An arginine projects from a helix at the binding site of this target, a cytotoxic translational repressor of a toxin-antitoxin stability system from Rhodospirillales. Its side chain can donate several hydrogen bonds, while its aliphatic stem offers a surface for nonpolar contact.

The target sequence was: MPTVTYRKTPLKVLRRMQPKTARAIRDKVAEITEAPSGQAHGVVKLAGRPGYRVCVGDWRVIFEMDGEALDVLDINTRGGAYKTRKRKRP

The starting design, a 92-residue minibinder, was: SEEEAVEHYENVLLVSNSAKEVVRAIRGLVRIIGRKGLAEILKRQAGAMSPRLVKSVAEMLEDEEIKDLLLNTILRYADEEYRRELLAVLSQ

Folding the sequences together gives this model.
């Protein structure tokens, strides 16, 4: 059974997302775990470091994968979009 | 602490694709913050779980009141597209 874990920072980001957007990210992660070796569409190996990225809409998901284990290290917008900054202001 | 346990269970509902993990989180939430507290989380996150995951979770829940709470809250607060998709999955 594939194991997916999320680091603390990406969890905080997901909690702030619209549920539909969070679902899209969850669905992509599940697709990746079910298609090992990066066969899932849009997965790119990172240059100069271990791990991969995939884009889901405006969001970039950074993860490592080791066999059946997938660890989500970061979730951010490409280029630090203003949407992210506005969400951090109460 | 109970606050840390609730946050953990809430995160499971948000990110897990395992029906077993979600069922355990639902039971944990009911134990700590009650059905009313669970409903508030489900309302906030309506649409985050895929429709097939929701169906699997509903099938594993033995408590009919909690099952109804899960389904009715999600159907009420999720958007129309998601509602149609969930209803289609549940009819299979």
């Amino acid at each position: 059974m594939p194991t997916v874990t999320y680091r603390k920072t990406p969890l905080k980001v997901l909690r702030r997302m619209q549920p539909k957007t969070a679902r899209a990210i969850r669905d992509k992660v599940a697709e990746i775990t079910e298609a090992p070796s990066g066969q899932a569409h849009g997965v790119v190996k990172l240059a100069g470091r271990p791990g991969y990225r995939v884009c889901v809409g405006d969001w970039r998901v950074i993860f490592e994968m080791d066999g059946e284990a997938l660890d989500v290290l970061d979730i951010n917008t490409r280029g630090g979009a203003y949407k992210t900054r506005k969400r951090k202001r109460p | 602490s109970e606050e840390e346990a609730v946050e953990h269970y809430e995160n499971v509902l948000l990110v897990s694709n395992s029906a077993k993990e979600v069922v355990r989180a639902i039971r944990g939430l009911v134990r700590i913050i009650g059905r009313k507290g669970l409903a508030e989380i489900l309302k906030r996150q309506a649409g985050a779980m895929s429709p097939r995951l929701v169906k699997s979770v509903a099938e594993m829940l033995e408590d009919e009141e909690i099952k109804d709470l899960l389904l009715n809250t999600i159907l009420r607060y999720a958007d129309e597209e998601y509602r149609r998709e969930l209803l289609a999955v549940l009819s299979q």

All structures and binding effects described here, however reasonable they look, were computed rather than measured.

That arginine, target R26, was hydrogen-bonded to the binder's backbone at L13, L14, S16 and A48. Nearby, binder N11, L14 and V15 covered a patch formed by target Y6, L11, L14 and R15. Binder E7, E81 and E85 made salt bridges with target R15, K20 and R23, respectively.

Once A48I was introduced, the design became a tighter binder in the predictions. The alanine, in a binder loop, had rested against target P19. Isoleucine kept that contact and the backbone bond to R26, and also reached target A22 and the R26 side chain, probably burying more nonpolar surface. This mutant became the best design so far.

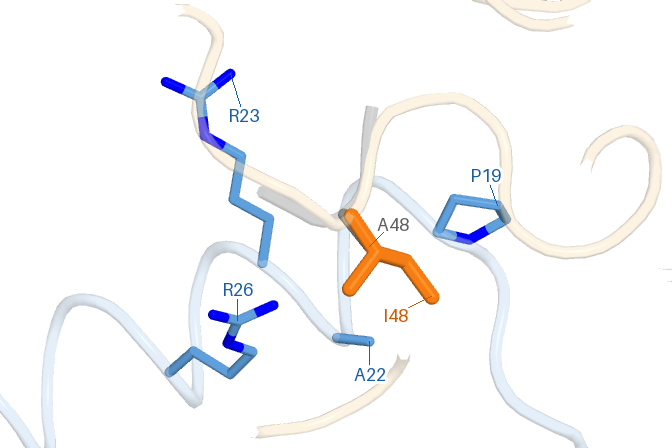
A48I beside target P19, A22, R23 and R26, with the old side chain gray, the new one orange and target residues blue. Only one of the repeated predictions is pictured each time, with dashes for its possible hydrogen bonds; the text follows the consensus of the predictions, so the two can differ.

When E7K was introduced into the best design so far, predicted binding was essentially unchanged. The glutamate in the binder's first helix had paired with target R15, whereas lysine found no lasting partner. That salt bridge apparently contributed little, and E7 stayed.

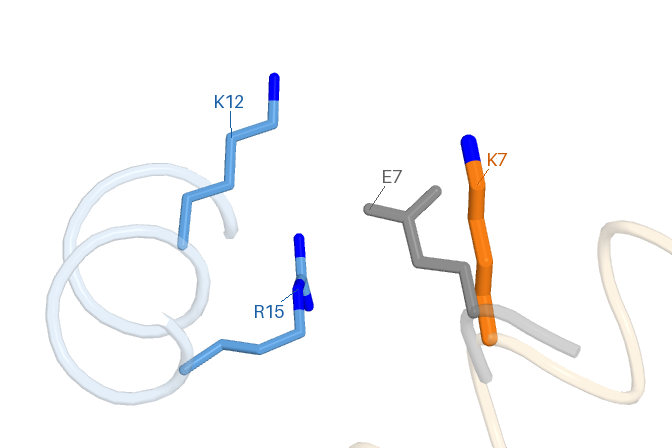
E7K with target K12 and R15.

For the S16E and I48M double mutant, computed affinity declined. Both loop positions kept their backbone bonds to target R26, but methionine touched P19 and A22 without lying against R26. Binder E85 lost its salt bridge to target R23, which gained a bond to the backbone of binder G47. A poorer fit at position 48 was plausible, though the two mutations could not be separated.

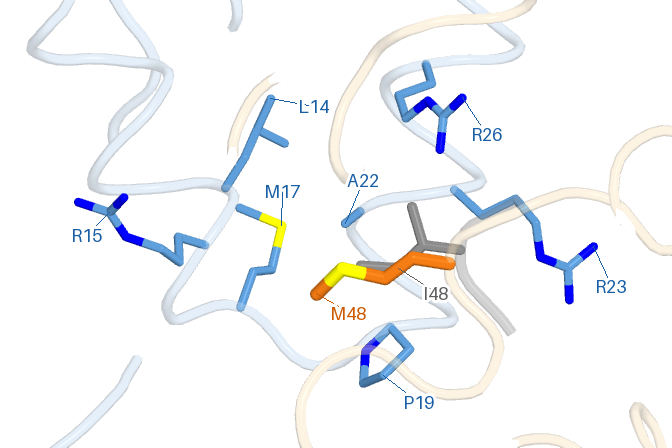
I48M among target residues including P19, A22, R23 and R26.

The predicted result for N11D with L14F, both in the binder's first helix, was a large loss. Aspartate stayed against target L11 and added a salt bridge to R15. Phenylalanine kept the leucine's contacts and extended to target A22, while binder I48 shifted from P19 toward R23. The added contacts may have come at the cost of the neighboring fit.

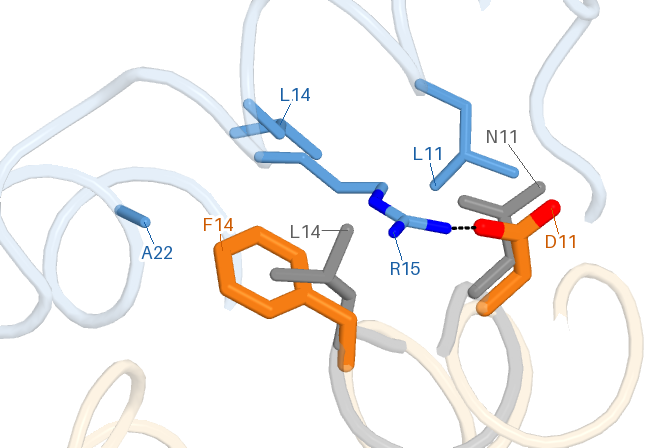
N11D and L14F with target L11, L14, R15 and A22.

The calculations indicated that D79Q was neutral toward complex formation. Either side chain only grazed target K20 from a binder loop, so the charge there seemed to matter little, and D79 stayed.

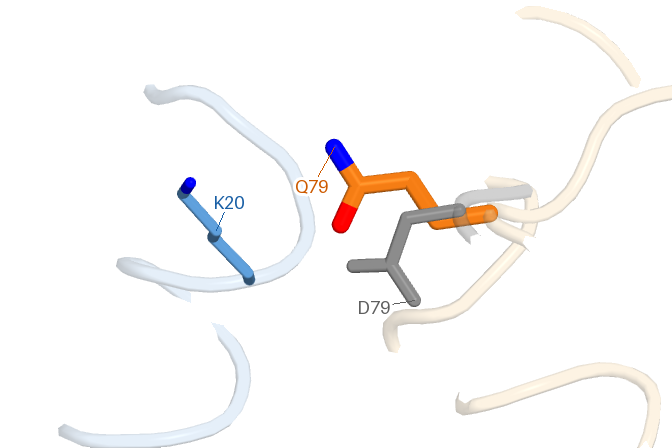
D79Q near target K20.

Modelled binding with G47P worsened. Glycine and proline alike brushed target P19 and R23, so the contacts offered no explanation. Proline restricts the backbone and may have strained the binder loop carrying I48.

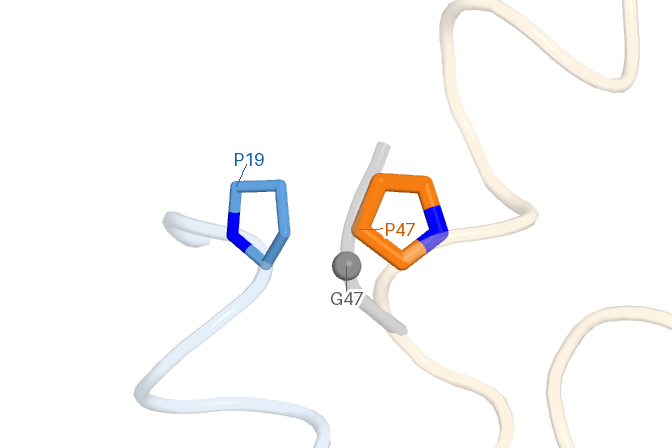
G47P near target P19.

Once S16Y and I48S were introduced together, the design became a weaker binder by prediction. The backbone bonds to target R26 survived, and tyrosine added no contact. Serine reached only target P19, giving up isoleucine's hold on A22 and R26. This fitted a need for nonpolar bulk at position 48, although the tyrosine may have shared the blame.

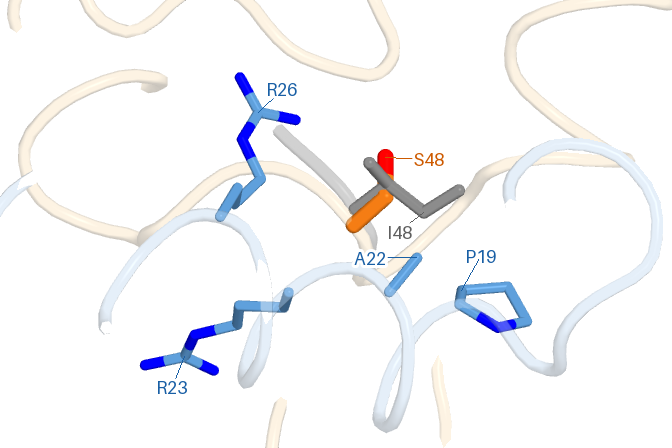
I48S with target P19, A22, R23 and R26.

When L14F was introduced alone, predicted binding was greatly weakened. The ring still met target L14 and R15, but binder V15 lost target L11, and binder I48 again moved from P19 toward R23. A new salt bridge from binder E10 to target R15 did not compensate. Phenylalanine was thus enough for a large loss without N11D, probably because it wedged its neighbors out of place.

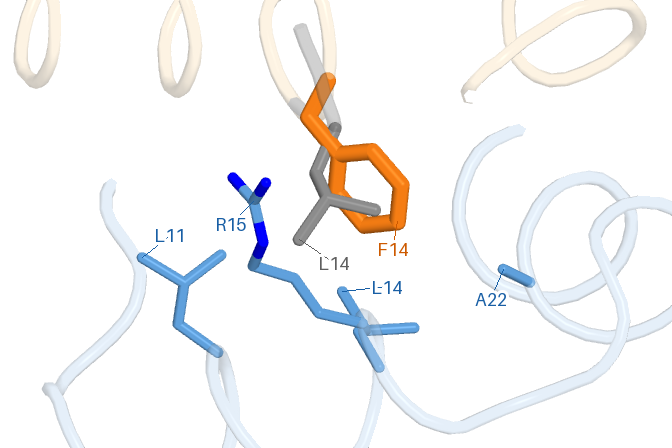
L14F with target L11, L14, R15 and A22.

For the E10D and N17Q double mutant, computed affinity improved. In the binder's first helix, the shorter aspartate formed a salt bridge with target R15, which glutamate had hardly reached. In the following loop, glutamine gave up asparagine's hydrogen bond to target R26 and only skimmed R26 and A30. Binder R44 also came close to the like-charged R15. The new ion pair was an attractive explanation, but neither mutation was tested alone. Both were carried forward.

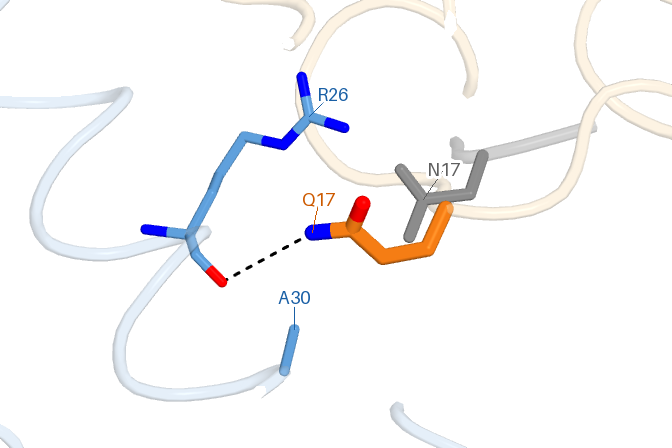
N17Q with target R26 and A30.

The predicted result for L14V with R44L was a large loss. Valine retained the leucine's partners, but binder S16 lost its backbone bond to target R26, and binder I48 slipped off that residue. In the third helix, leucine removed the like-charge pairing with target R15 and lightly touched P19, R87 and K88, while binder I41 met target P90. Either mutation could have loosened the arrangement around R26.

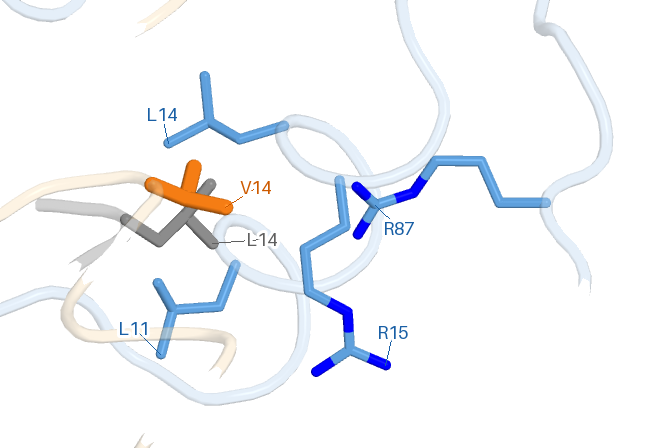
L14V with target L11, L14, R15 and R87.

The calculations indicated that E64P neither favored nor disfavored the complex. This position in the binder's fifth helix made no sustained contact with the target before or after, and E64 stayed.

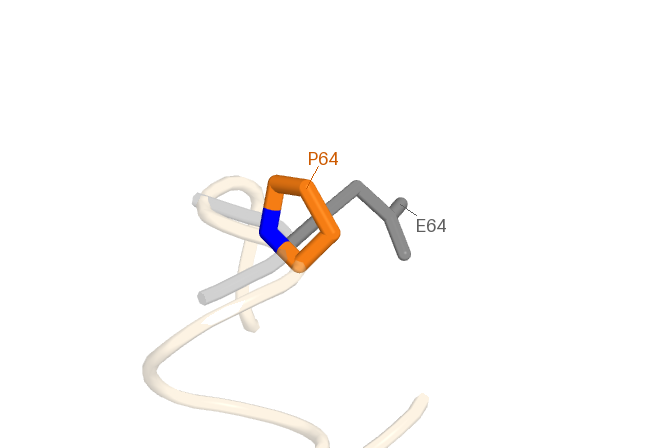
E64P, with no target residue close enough to be drawn.

Modelled binding with Q45M improved. Glutamine in the binder's third helix had grazed target R15, whereas methionine grazed P19, and binder L14 gained contact with target L11. The direct contact was too slight to explain much, but a nonpolar side chain may have helped the surrounding interface settle. The mutant became the best design so far.

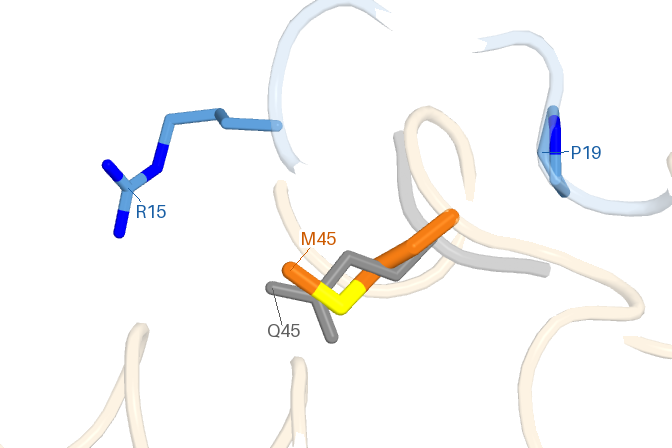
Q45M with target R15 and P19.

Once D10E and Q17N restored the original residues at those positions, the design became a weaker binder in the predictions. Glutamate still formed a salt bridge with target R15 and now lay against it, while binder R44 lost the close contact it had by then made with R15. Glutamine had come to hydrogen-bond to the backbone of target R26, and asparagine bonded to that residue differently. The preference for D10 with Q17 therefore held, and seemed to reflect geometry more than the mere presence of a salt bridge.

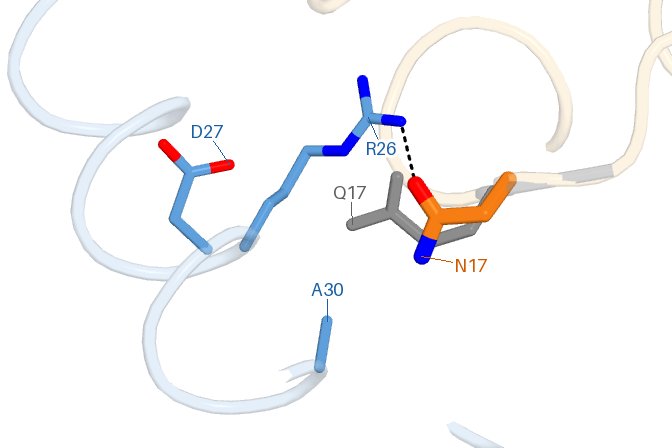
Q17N with target R26, D27 and A30.

When L13F and E85Y were introduced into the best design so far, predicted binding was greatly weakened. Position 13, in the binder's first helix, lost its backbone bond to target R26, and position 85, in the sixth, lost its salt bridge to R23. Binder V15, R44 and I48 also parted from target L11, R15 and R26, respectively, although the G47 backbone bonded to R23. Such scattered changes suggested a shift across the interface.

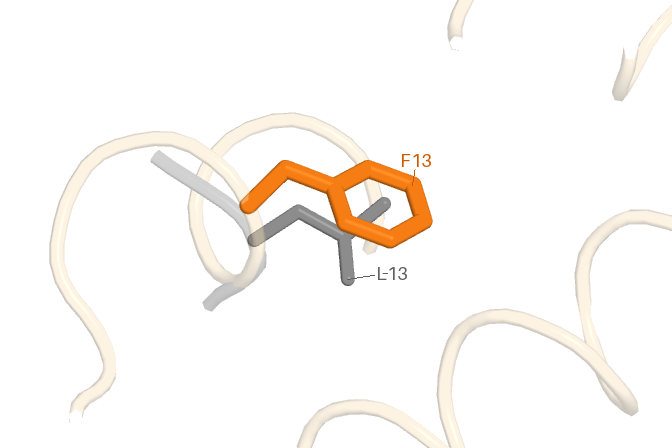
L13F, with no target residue close enough to be drawn.

For the S50E mutant, computed affinity declined. Serine in the binder loop had lightly touched target R23. Glutamate lay near target R26 and D27 without forming a salt bridge, and binder I48 lost its backbone bond to R26. The acid may have competed for the arginine or been repelled by D27.

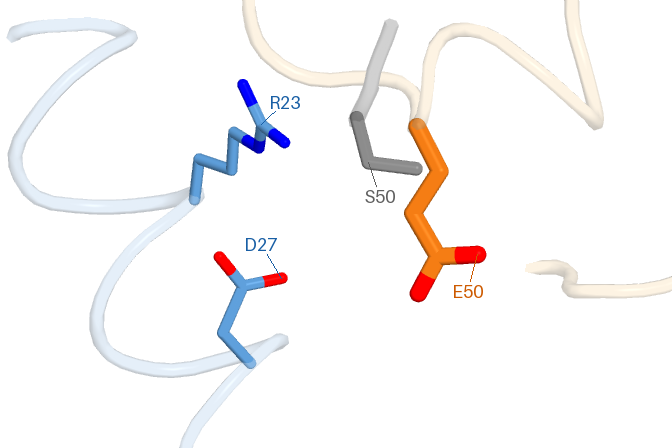
S50E with target R23 and D27.

The predicted result for E85K was no appreciable change, and E85 stayed. The salt bridge to target R23 disappeared, the backbone of binder G47 bonded to R23, and binder V15 lost target L11. The same changes had accompanied L13F with E85Y, so that mutant's large loss more likely arose around R26 or R15, although tyrosine itself was never tested alone.

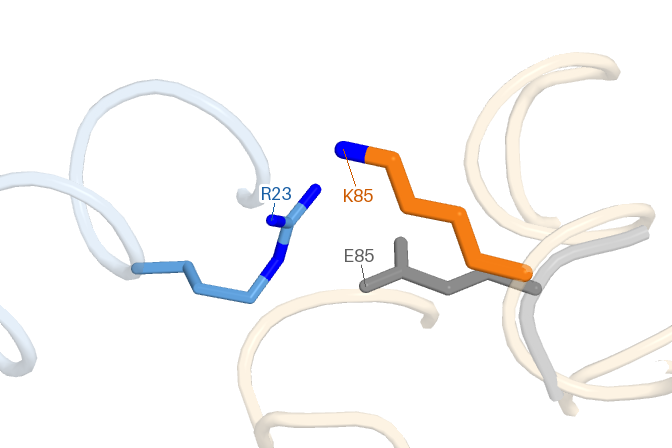
E85K near target R23.

The calculations indicated that R44E with D79T strongly disfavored complex formation. Binder R44 had lain against target R15 despite their like charges, as arginines sometimes do. Glutamate instead engaged the target's basic tail, contacting R87 and K88 and bonding through its backbone to target R85. Threonine lost the faint contact with target K20. The earlier tolerance of D79Q pointed toward R44E as the cause, without proving it.

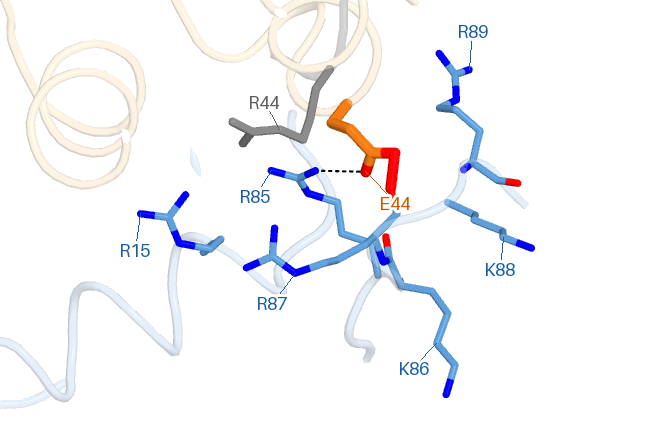
R44E with target R15 and the tail residues R85 to R89.

The best design overall was the Q45M mutant, which also carried A48I, E10D and N17Q. It was predicted to bind far better than the starting design, with a confidently modelled interface.

Its sequence was: SEEEAVEHYDNVLLVSQSAKEVVRAIRGLVRIIGRKGLAEILKRMAGIMSPRLVKSVAEMLEDEEIKDLLLNTILRYADEEYRRELLAVLSQ

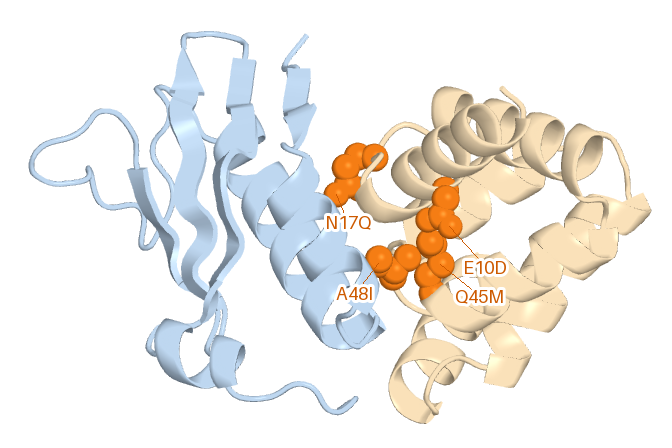
The final complex, with the target pale blue, the binder pale orange and side chains that differ from the start as orange spheres.

The predictions favored a binder that held target R26 through backbone hydrogen bonds at positions 13, 14, 16 and 48, with nonpolar side chains fitted closely around them. Isoleucine suited position 48, against target P19, A22 and R26. Leucine at 14 and valine at 15 covered the patch around target L11, and methionine was preferred to glutamine at 45. Around target R15, the favored design placed a short acid at 10, asparagine at 11 and arginine at 44, with the aspartate accompanied by glutamine at 17. Binder E81 and Y82 met target K20 and R23 but were never varied, while the salt bridges from E7 and E85 appeared dispensable.

The changes to avoid were phenylalanine at 14, proline at 47 and glutamate at 50. Replacements of L13, S16 or R44, along with L14V, I48M and I48S, also fared poorly, though only ever in pairs. Despite the target's many basic residues, the predictions rewarded a close fit around R26 more consistently than added negative charge.